The target was an anti-sigma factor antagonist from Streptomycetaceae.

Target sequence: MAVNGNDFRTAVSRWDGQVTVAITGEIDLATAAELESRVKECLAHRPRRIDLDFAQVRFCDCSGAHTLERLHHQAQEEGVVLKVTDVRAPIVARLFDLSGLADLVDG

Starting nanobody binder, numbered sequentially along the chain: QVQLVESGGGLVQAGGSLRLSCAASGFTSSDGIHYWYRQAPGKEREWVAAIVLSEGIIEYADSVKGRFTISRDNAKNTVYLQMNSLKPEDTAVYYCYVLMREDYWGQGTQVTVSA

Folding the sequences together gives this model.
Amino acid sequence: MAVNGNDFRTAVSRWDGQVTVAITGEIDLATAAELESRVKECLAHRPRRIDLDFAQVRFCDCSGAHTLERLHHQAQEEGVVLKVTDVRAPIVARLFDLSGLADLVDG
Amino acid sequence: QVQLVESGGGLVQAGGSLRLSCAASGFTSSDGIHYWYRQAPGKEREWVAAIVLSEGIIEYADSVKGRFTISRDNAKNTVYLQMNSLKPEDTAVYYCYVLMREDYWGQGTQVTVSA
């Protein structure tokens, strides 16, 4: 189902026990559940690592932050390393600092 | 003890303007992110504008770019949303939200834009 109000997209690539979820657009009340569902599908295969590639994420709010926190907790319980990579949007970087998610970010 | 108080909503003709205010009390908001959201009848709540208060970094949703302006008045601990060129599609309850180490929501103010 298309996401209301923005051009939110995800693309999953898999390589040797690693998964990259490339995210485009805005993570907010309308899209956070779709992101969570997609990452949970990846977690079900128990990869060694999931990278959430934020290079094309223009915006993220508290709904996104809460979703990432839940996913991080679930990944830890299942022995999967979950990291956010390539945060470029300044408002997203600031959100992560304020939400206590800086440890989730890998560079 | 912590409160966000929205004001400035109302009924306006298409093409008109309104200025919403979100006044913070019980905390200093100079270090947070202020968001405006809206929720139209039958739709999910969506973000409209955001400002990083300490740095002045501003973002707008595509649907309002060029028409809405977010700003702040440090002396009054208040963030504003200037809404110009209003369209019936802008009809919604508008909510302010501030994220600091904790998060705070206002109760919402109704904006109705008549054709």

All structures and changes in binding were computational predictions, not measurements.

## Mutant 1

D31T+A50G was made in the starting binder, the initial template. Its CDR1 residue Asp31 formed a salt bridge and a backbone hydrogen bond with target Arg94, while Ala50 in CDR2 grazed target Phe59 and Ile91. Computationally, the mutant bound far less favorably than the template. No reliable pose emerged. Losing the charge opposite Arg94 may have contributed, but the replacements were not separated.

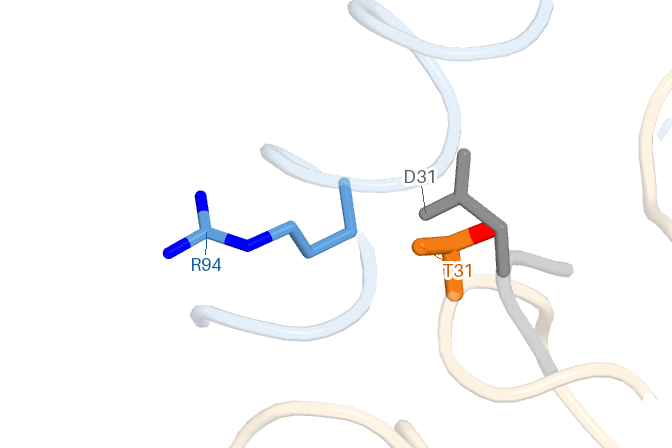
D31T beside target Arg94, with the old side chain gray, the new one orange and target residues blue. In every panel, a dashed line is a polar contact in that particular model; the text follows the consensus of the predictions, so the two can differ.

## Mutant 2

I33F+V52D altered binder Ile33, which lay against target Ile91, Arg94, Leu95 and Leu98, and Val52, which met Ile91 and Arg94. In a word, predicted binding was worse, and greatly so. The binder could not be placed confidently. This largely hydrophobic helical surface may have tolerated neither a bulky ring nor a buried charge.

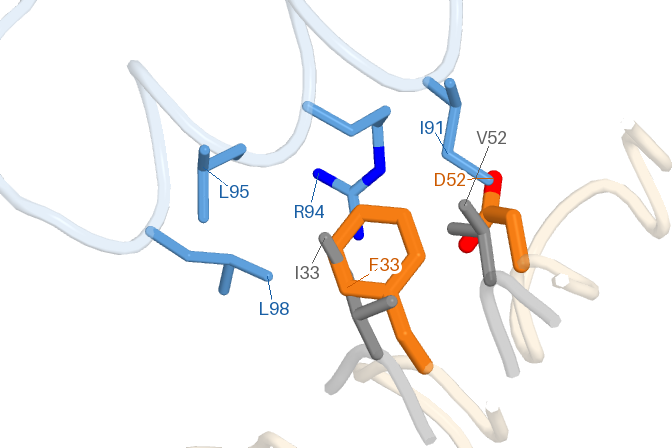
I33F+V52D with target Ile91, Arg94, Leu95 and Leu98.

## Mutant 3

G32L+I33W+S54E enlarged binder Ile33 along with Gly32 and Ser54, which brushed target Leu98 and Arg94, respectively. When these replacements were introduced, modelled binding was severely weakened. The pose was again uncertain, consistent with crowding around position 33.

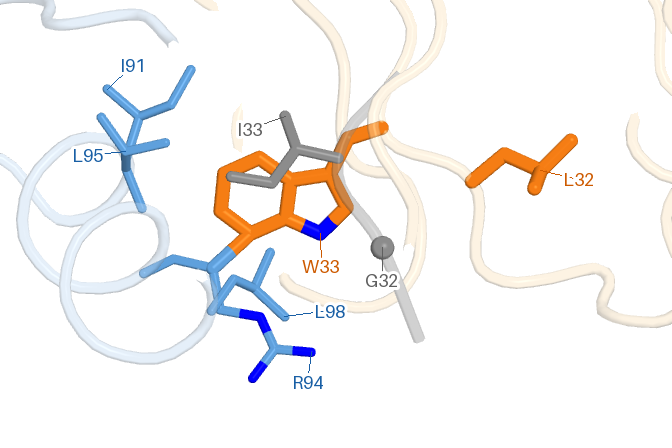
I33W+G32L with target Ile91, Arg94, Leu95 and Leu98.

## Mutant 4

G32R+Y97K replaced binder Gly32, near target Leu98, and Tyr97 in CDR3, which rested on target Cys62. The pair was expected to compromise binding. Arg32 stayed marginal, and Lys97 only skimmed target Asp61 and Cys62, probably a poor substitute for a flat ring. Binder Glu55 gained a salt bridge to target Arg94, but Asp31 lost its backbone hydrogen bond, and Tyr35 and Arg45 lost packing on target Asp61 and Leu29, respectively.

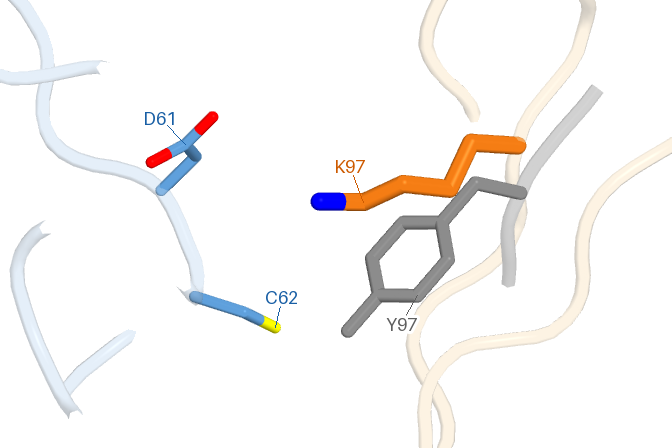
Y97K with target Asp61 and Cys62.

## Mutant 5

A50V+D103G changed binder Ala50, at the fringe of target Phe59 and Ile91, and Asp103, which had no stable contact. The change was predicted to be neutral, and the template was kept. Binder Val50 and Ile57 now packed against Ile91, while Val52 and Glu59 ceased to, and Trp47 lost packing on target Asp28. Gains and losses apparently cancelled.

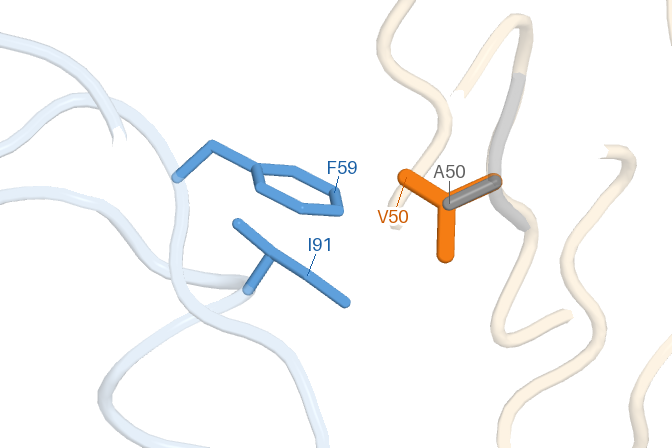
A50V with target Phe59 and Ile91.

## Mutant 6

I33W+E59V+R101Q replaced binder Ile33 on the target helix, Glu59 against target Ile91, and the non-contacting Arg101. Computationally, this mutant bound much less favorably than the template. It had no dependable pose, like the earlier mutants with a ring at position 33.

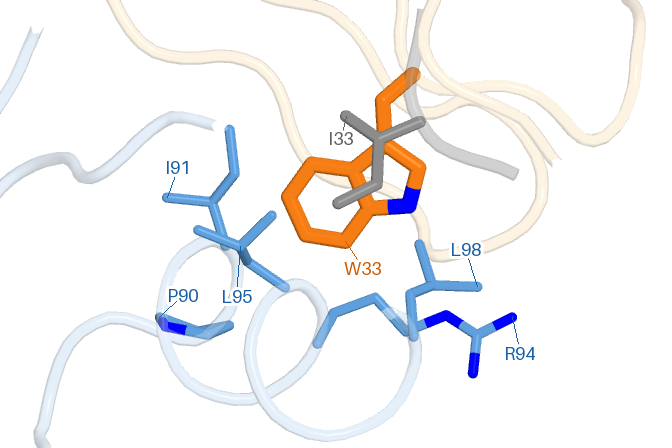
I33W with target Pro90, Ile91, Arg94, Leu95 and Leu98.

## Mutant 7

I57A shortened a CDR2 side chain that lay on target Pro90. The predicted result was better binding, and the mutant became the template. Ala57 still reached Pro90. Binder Tyr35 gained a hydrogen bond to the backbone of target Cys60, although Arg45 left target Leu29. The smaller residue may have let the binder settle more closely.

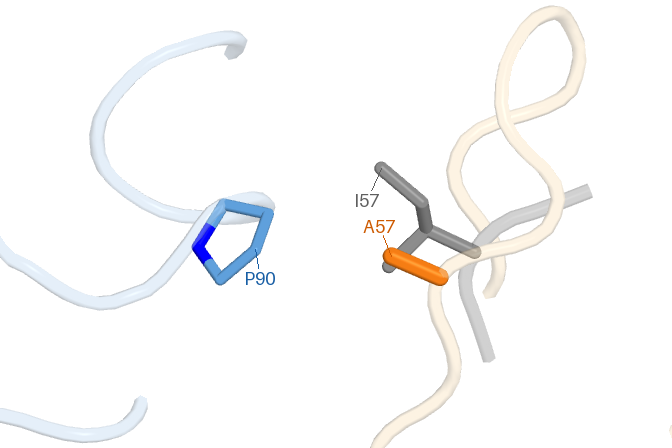
I57A with target Pro90.

## Mutant 8

G32Y placed a ring where binder Gly32 had brushed target Leu98. With it, modelled binding was weakened. Tyr32 touched Leu98 just as lightly, so the contacts did not explain the decline.

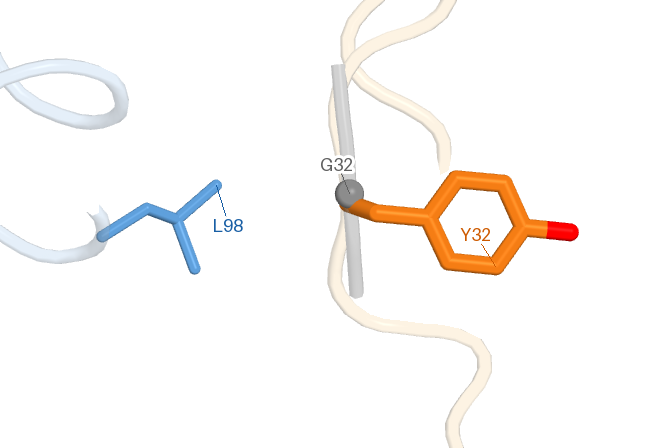
G32Y with target Leu98.

## Mutant 9

G32F put a purely hydrophobic ring at the same site near target Leu98. It was expected to impair binding. Phe32 added no packing, and binder Asp31 lost its backbone hydrogen bond to target Arg94. CDR1 may have needed a backbone shape that glycine adopts most easily.

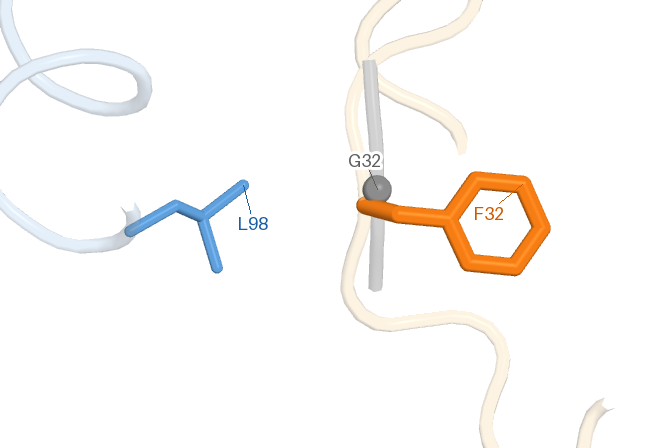
G32F with target Leu98.

## Mutant 10

V52W+A57I+E59S altered binder Val52, against target Ile91 and Arg94, Ala57, on Pro90, and Glu59, on Ile91. The change hurt predicted binding badly, leaving no trustworthy pose. It reversed the favorable I57A replacement, and tryptophan may also have been too large beside the helix.

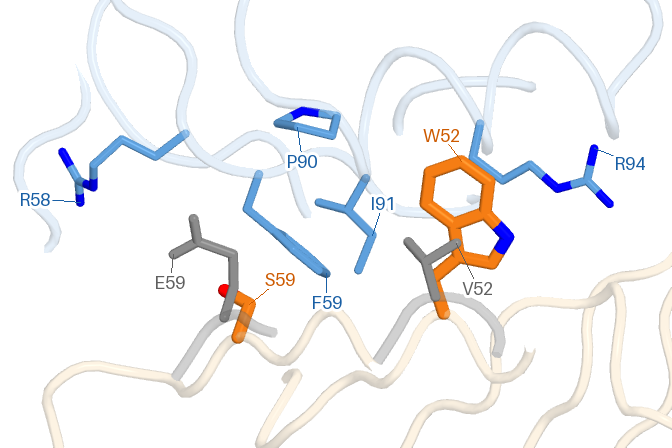
V52W+E59S with target Arg58, Phe59, Pro90, Ile91 and Arg94.

## Mutant 11

G32T+I33V+L99F changed binder Gly32 and Leu99, both beside target Leu98, and Ile33, then on Arg94, Leu95 and Leu98. Computationally, the mutant bound less favorably than the template. Val33 met Ile91 and Arg94 but neither leucine, while Phe99 covered target Leu95, Leu98 and Ser99. Binder Arg101 and Asp103 gained hydrogen bonds to target Leu98 and His66, respectively, and Arg45 regained target Leu29. These additions apparently did not offset the changes in CDR1, where Asp31 lost its backbone hydrogen bond.

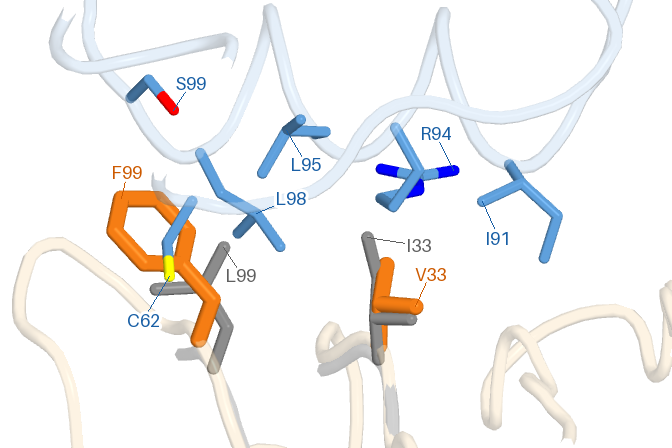
I33V+L99F with target Cys62, Ile91, Arg94, Leu95, Leu98 and Ser99.

## Mutant 12

D31K+G32M+L99Q replaced binder Asp31, hydrogen-bonded to target Arg94, together with Gly32 and Leu99 beside target Leu98. The prediction was far worse binding. Lys31 only grazed Arg94 and Leu98, Met32 remained peripheral, and Gln99 shifted to target Leu95. Binder Tyr35 lost its bond to target Cys60, and Tyr37 its packing on target Asp61. Repulsion between Lys31 and Arg94 was one plausible cause.

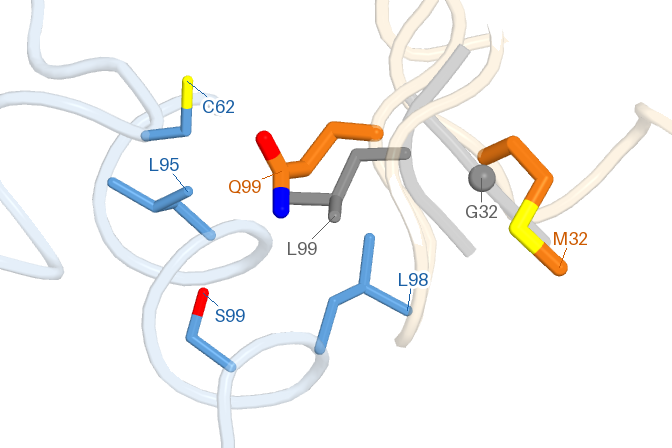
L99Q+G32M with target Cys62, Leu95, Leu98 and Ser99.

## Mutant 13

A57T added a branched, polar side chain where binder Ala57 met target Pro90. On its introduction, predicted binding was weakened. Thr57 kept the contact, but like isoleucine it may have been bulkier than the site preferred.

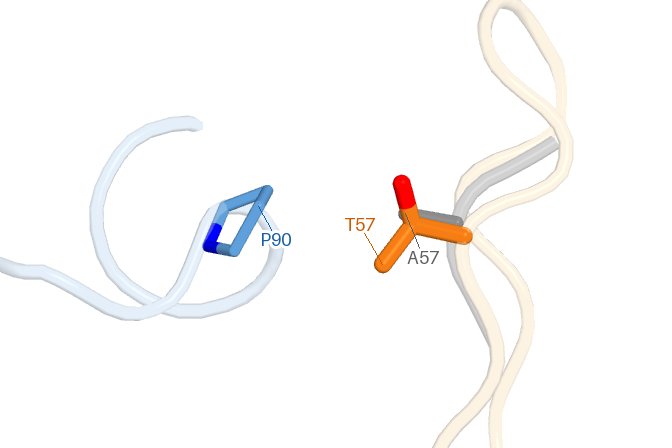
A57T with target Pro90.

## Mutant 14

I58T+M100T+R101T replaced binder Met100, which skimmed target Leu98, and Ile58 and Arg101, which lacked stable contacts. The combination was expected to improve binding and became the template. Thr100 and Thr101 touched Leu98 only lightly, and Thr58 stayed out of contact. The contacts offered no clear explanation, and no single replacement could be credited.

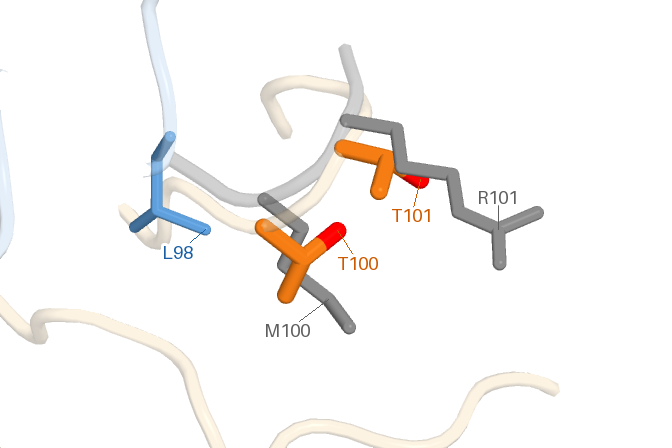
R101T+M100T with target Leu98.

## Mutant 15

A57F+T100L enlarged binder Ala57, on target Pro90, and Thr100, at the edge of target Leu98. The change hurt modelled binding. Both contacts persisted without new ones, fitting a preference for a small residue at position 57, although T100L could have contributed.

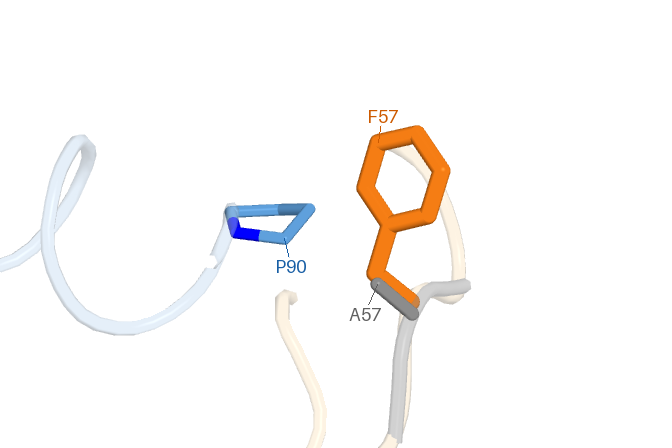
A57F with target Pro90.

## Mutant 16

D31E+H34A changed binder Asp31, which had a backbone hydrogen bond to target Arg94, and the non-contacting His34. Computationally, the mutant bound more favorably than the template and replaced it. Glu31 kept that bond and added a salt bridge to Arg94, while binder Ala50 gained packing on target Ile91. The longer acid may have reached the arginine more easily, though H34A may also have helped.

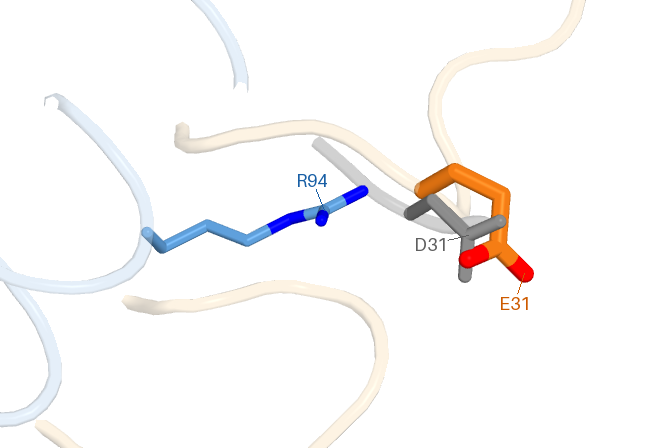
D31E with target Arg94.

## Mutant 17

I33Y+L99I replaced binder Ile33, against target Arg94, Leu95 and Leu98, and Leu99, against target Cys62 and Leu98. Predicted binding was much worse. No convincing pose was found, again suggesting too little room for a ring at position 33.

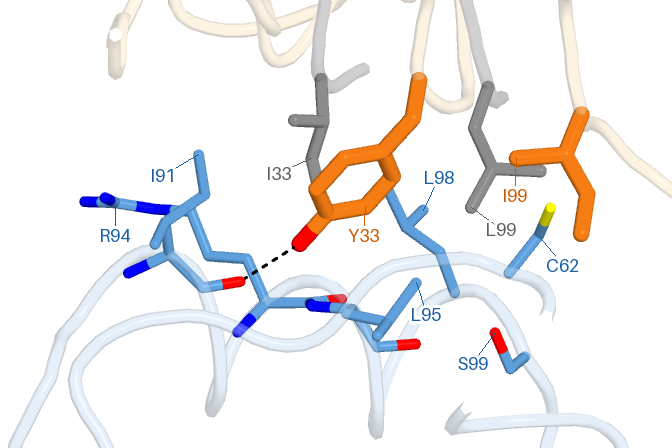
I33Y+L99I with target Cys62, Ile91, Arg94, Leu95, Leu98 and Ser99.

## Mutant 18

I33F+A50D altered binder Ile33 on the same helix and Ala50, now packed against target Phe59 and Ile91. When both were introduced, modelled binding was greatly weakened. The binder adopted a different pose in which neither new residue held a contact. Extra bulk and a charge facing hydrophobic residues probably disfavored the original arrangement.

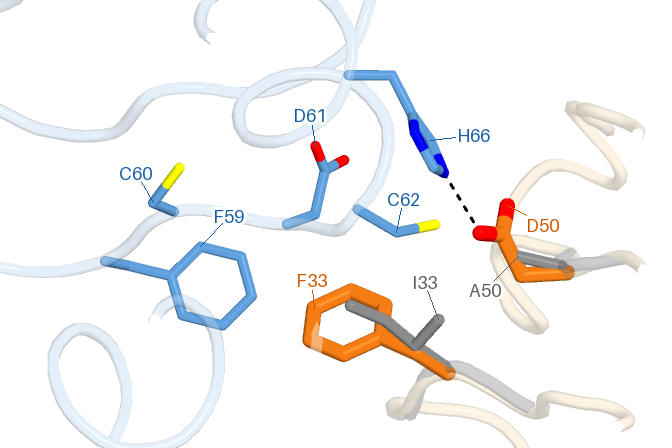
I33F+A50D with target Phe59, Cys60, Asp61, Cys62 and His66, the old binder superimposed on the new pose.

## Mutant 19

Y35M+E59T+T100W changed binder Tyr35, which lay on target Phe59 and Asp61 and hydrogen-bonded to Cys60. It also replaced binder Glu59, by then salt-bridged to target Arg58, and Thr100, near target Leu98. The combination was expected to compromise binding severely. Met35 retained only Phe59, and Trp100 stayed marginal. Binder Thr59 and Ile33 met target Ile91, but Tyr97 left target Cys62. Losing the hydrogen bond and salt bridge probably outweighed the new packing.

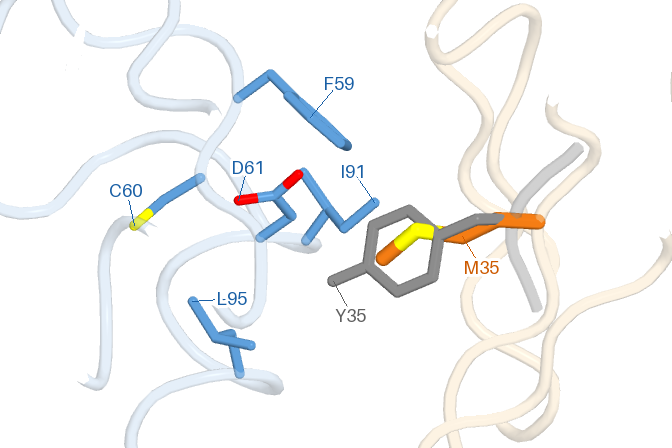
Y35M with target Phe59, Cys60, Asp61, Ile91 and Leu95.

## What the predictions favored

The best design was mutant 16, which carried D31E+H34A+I57A+I58T+M100T+R101T. It had a confidently modelled interface and was predicted to bind far better than the starting binder.

Its sequence was: QVQLVESGGGLVQAGGSLRLSCAASGFTSSEGIAYWYRQAPGKEREWVAAIVLSEGATEYADSVKGRFTISRDNAKNTVYLQMNSLKPEDTAVYYCYVLTTEDYWGQGTQVTVSA

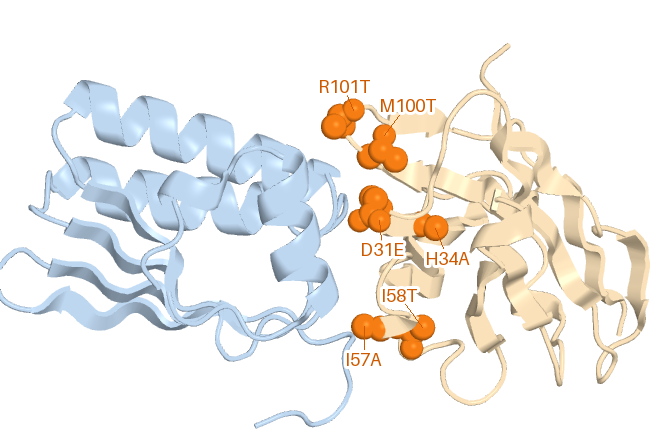
The whole final complex, with the target pale blue, the binder pale orange and side chains that differ from the start as orange spheres.

Against the target helix spanning Pro90 to Leu98, the predictions favored compact aliphatic binder residues: Ile33, Val52, Ala57, and alanine or valine at position 50. Acidic residues suited the flanking arginines, with binder Glu31 pairing with target Arg94, and binder Glu59 and Asp62 with target Arg58.

Aromatic binder residues covered the neighboring surface. Tyr35 packed on target Phe59 and Asp61 and bonded to the Cys60 backbone, and Tyr97 joined Leu99 on target Cys62. Framework Tyr37 hydrogen-bonded to target Asp61 and Trp47 to target Glu26 and Asp28, though neither was varied.

The predictions argued against replacing binder Gly32 or enlarging Ala57, both tested singly. On evidence from combined replacements, they also disfavored rings at binder positions 33 and 52, acids at 50 and 52, and loss of the acid at 31 or 59 or the tyrosine at 35 or 97.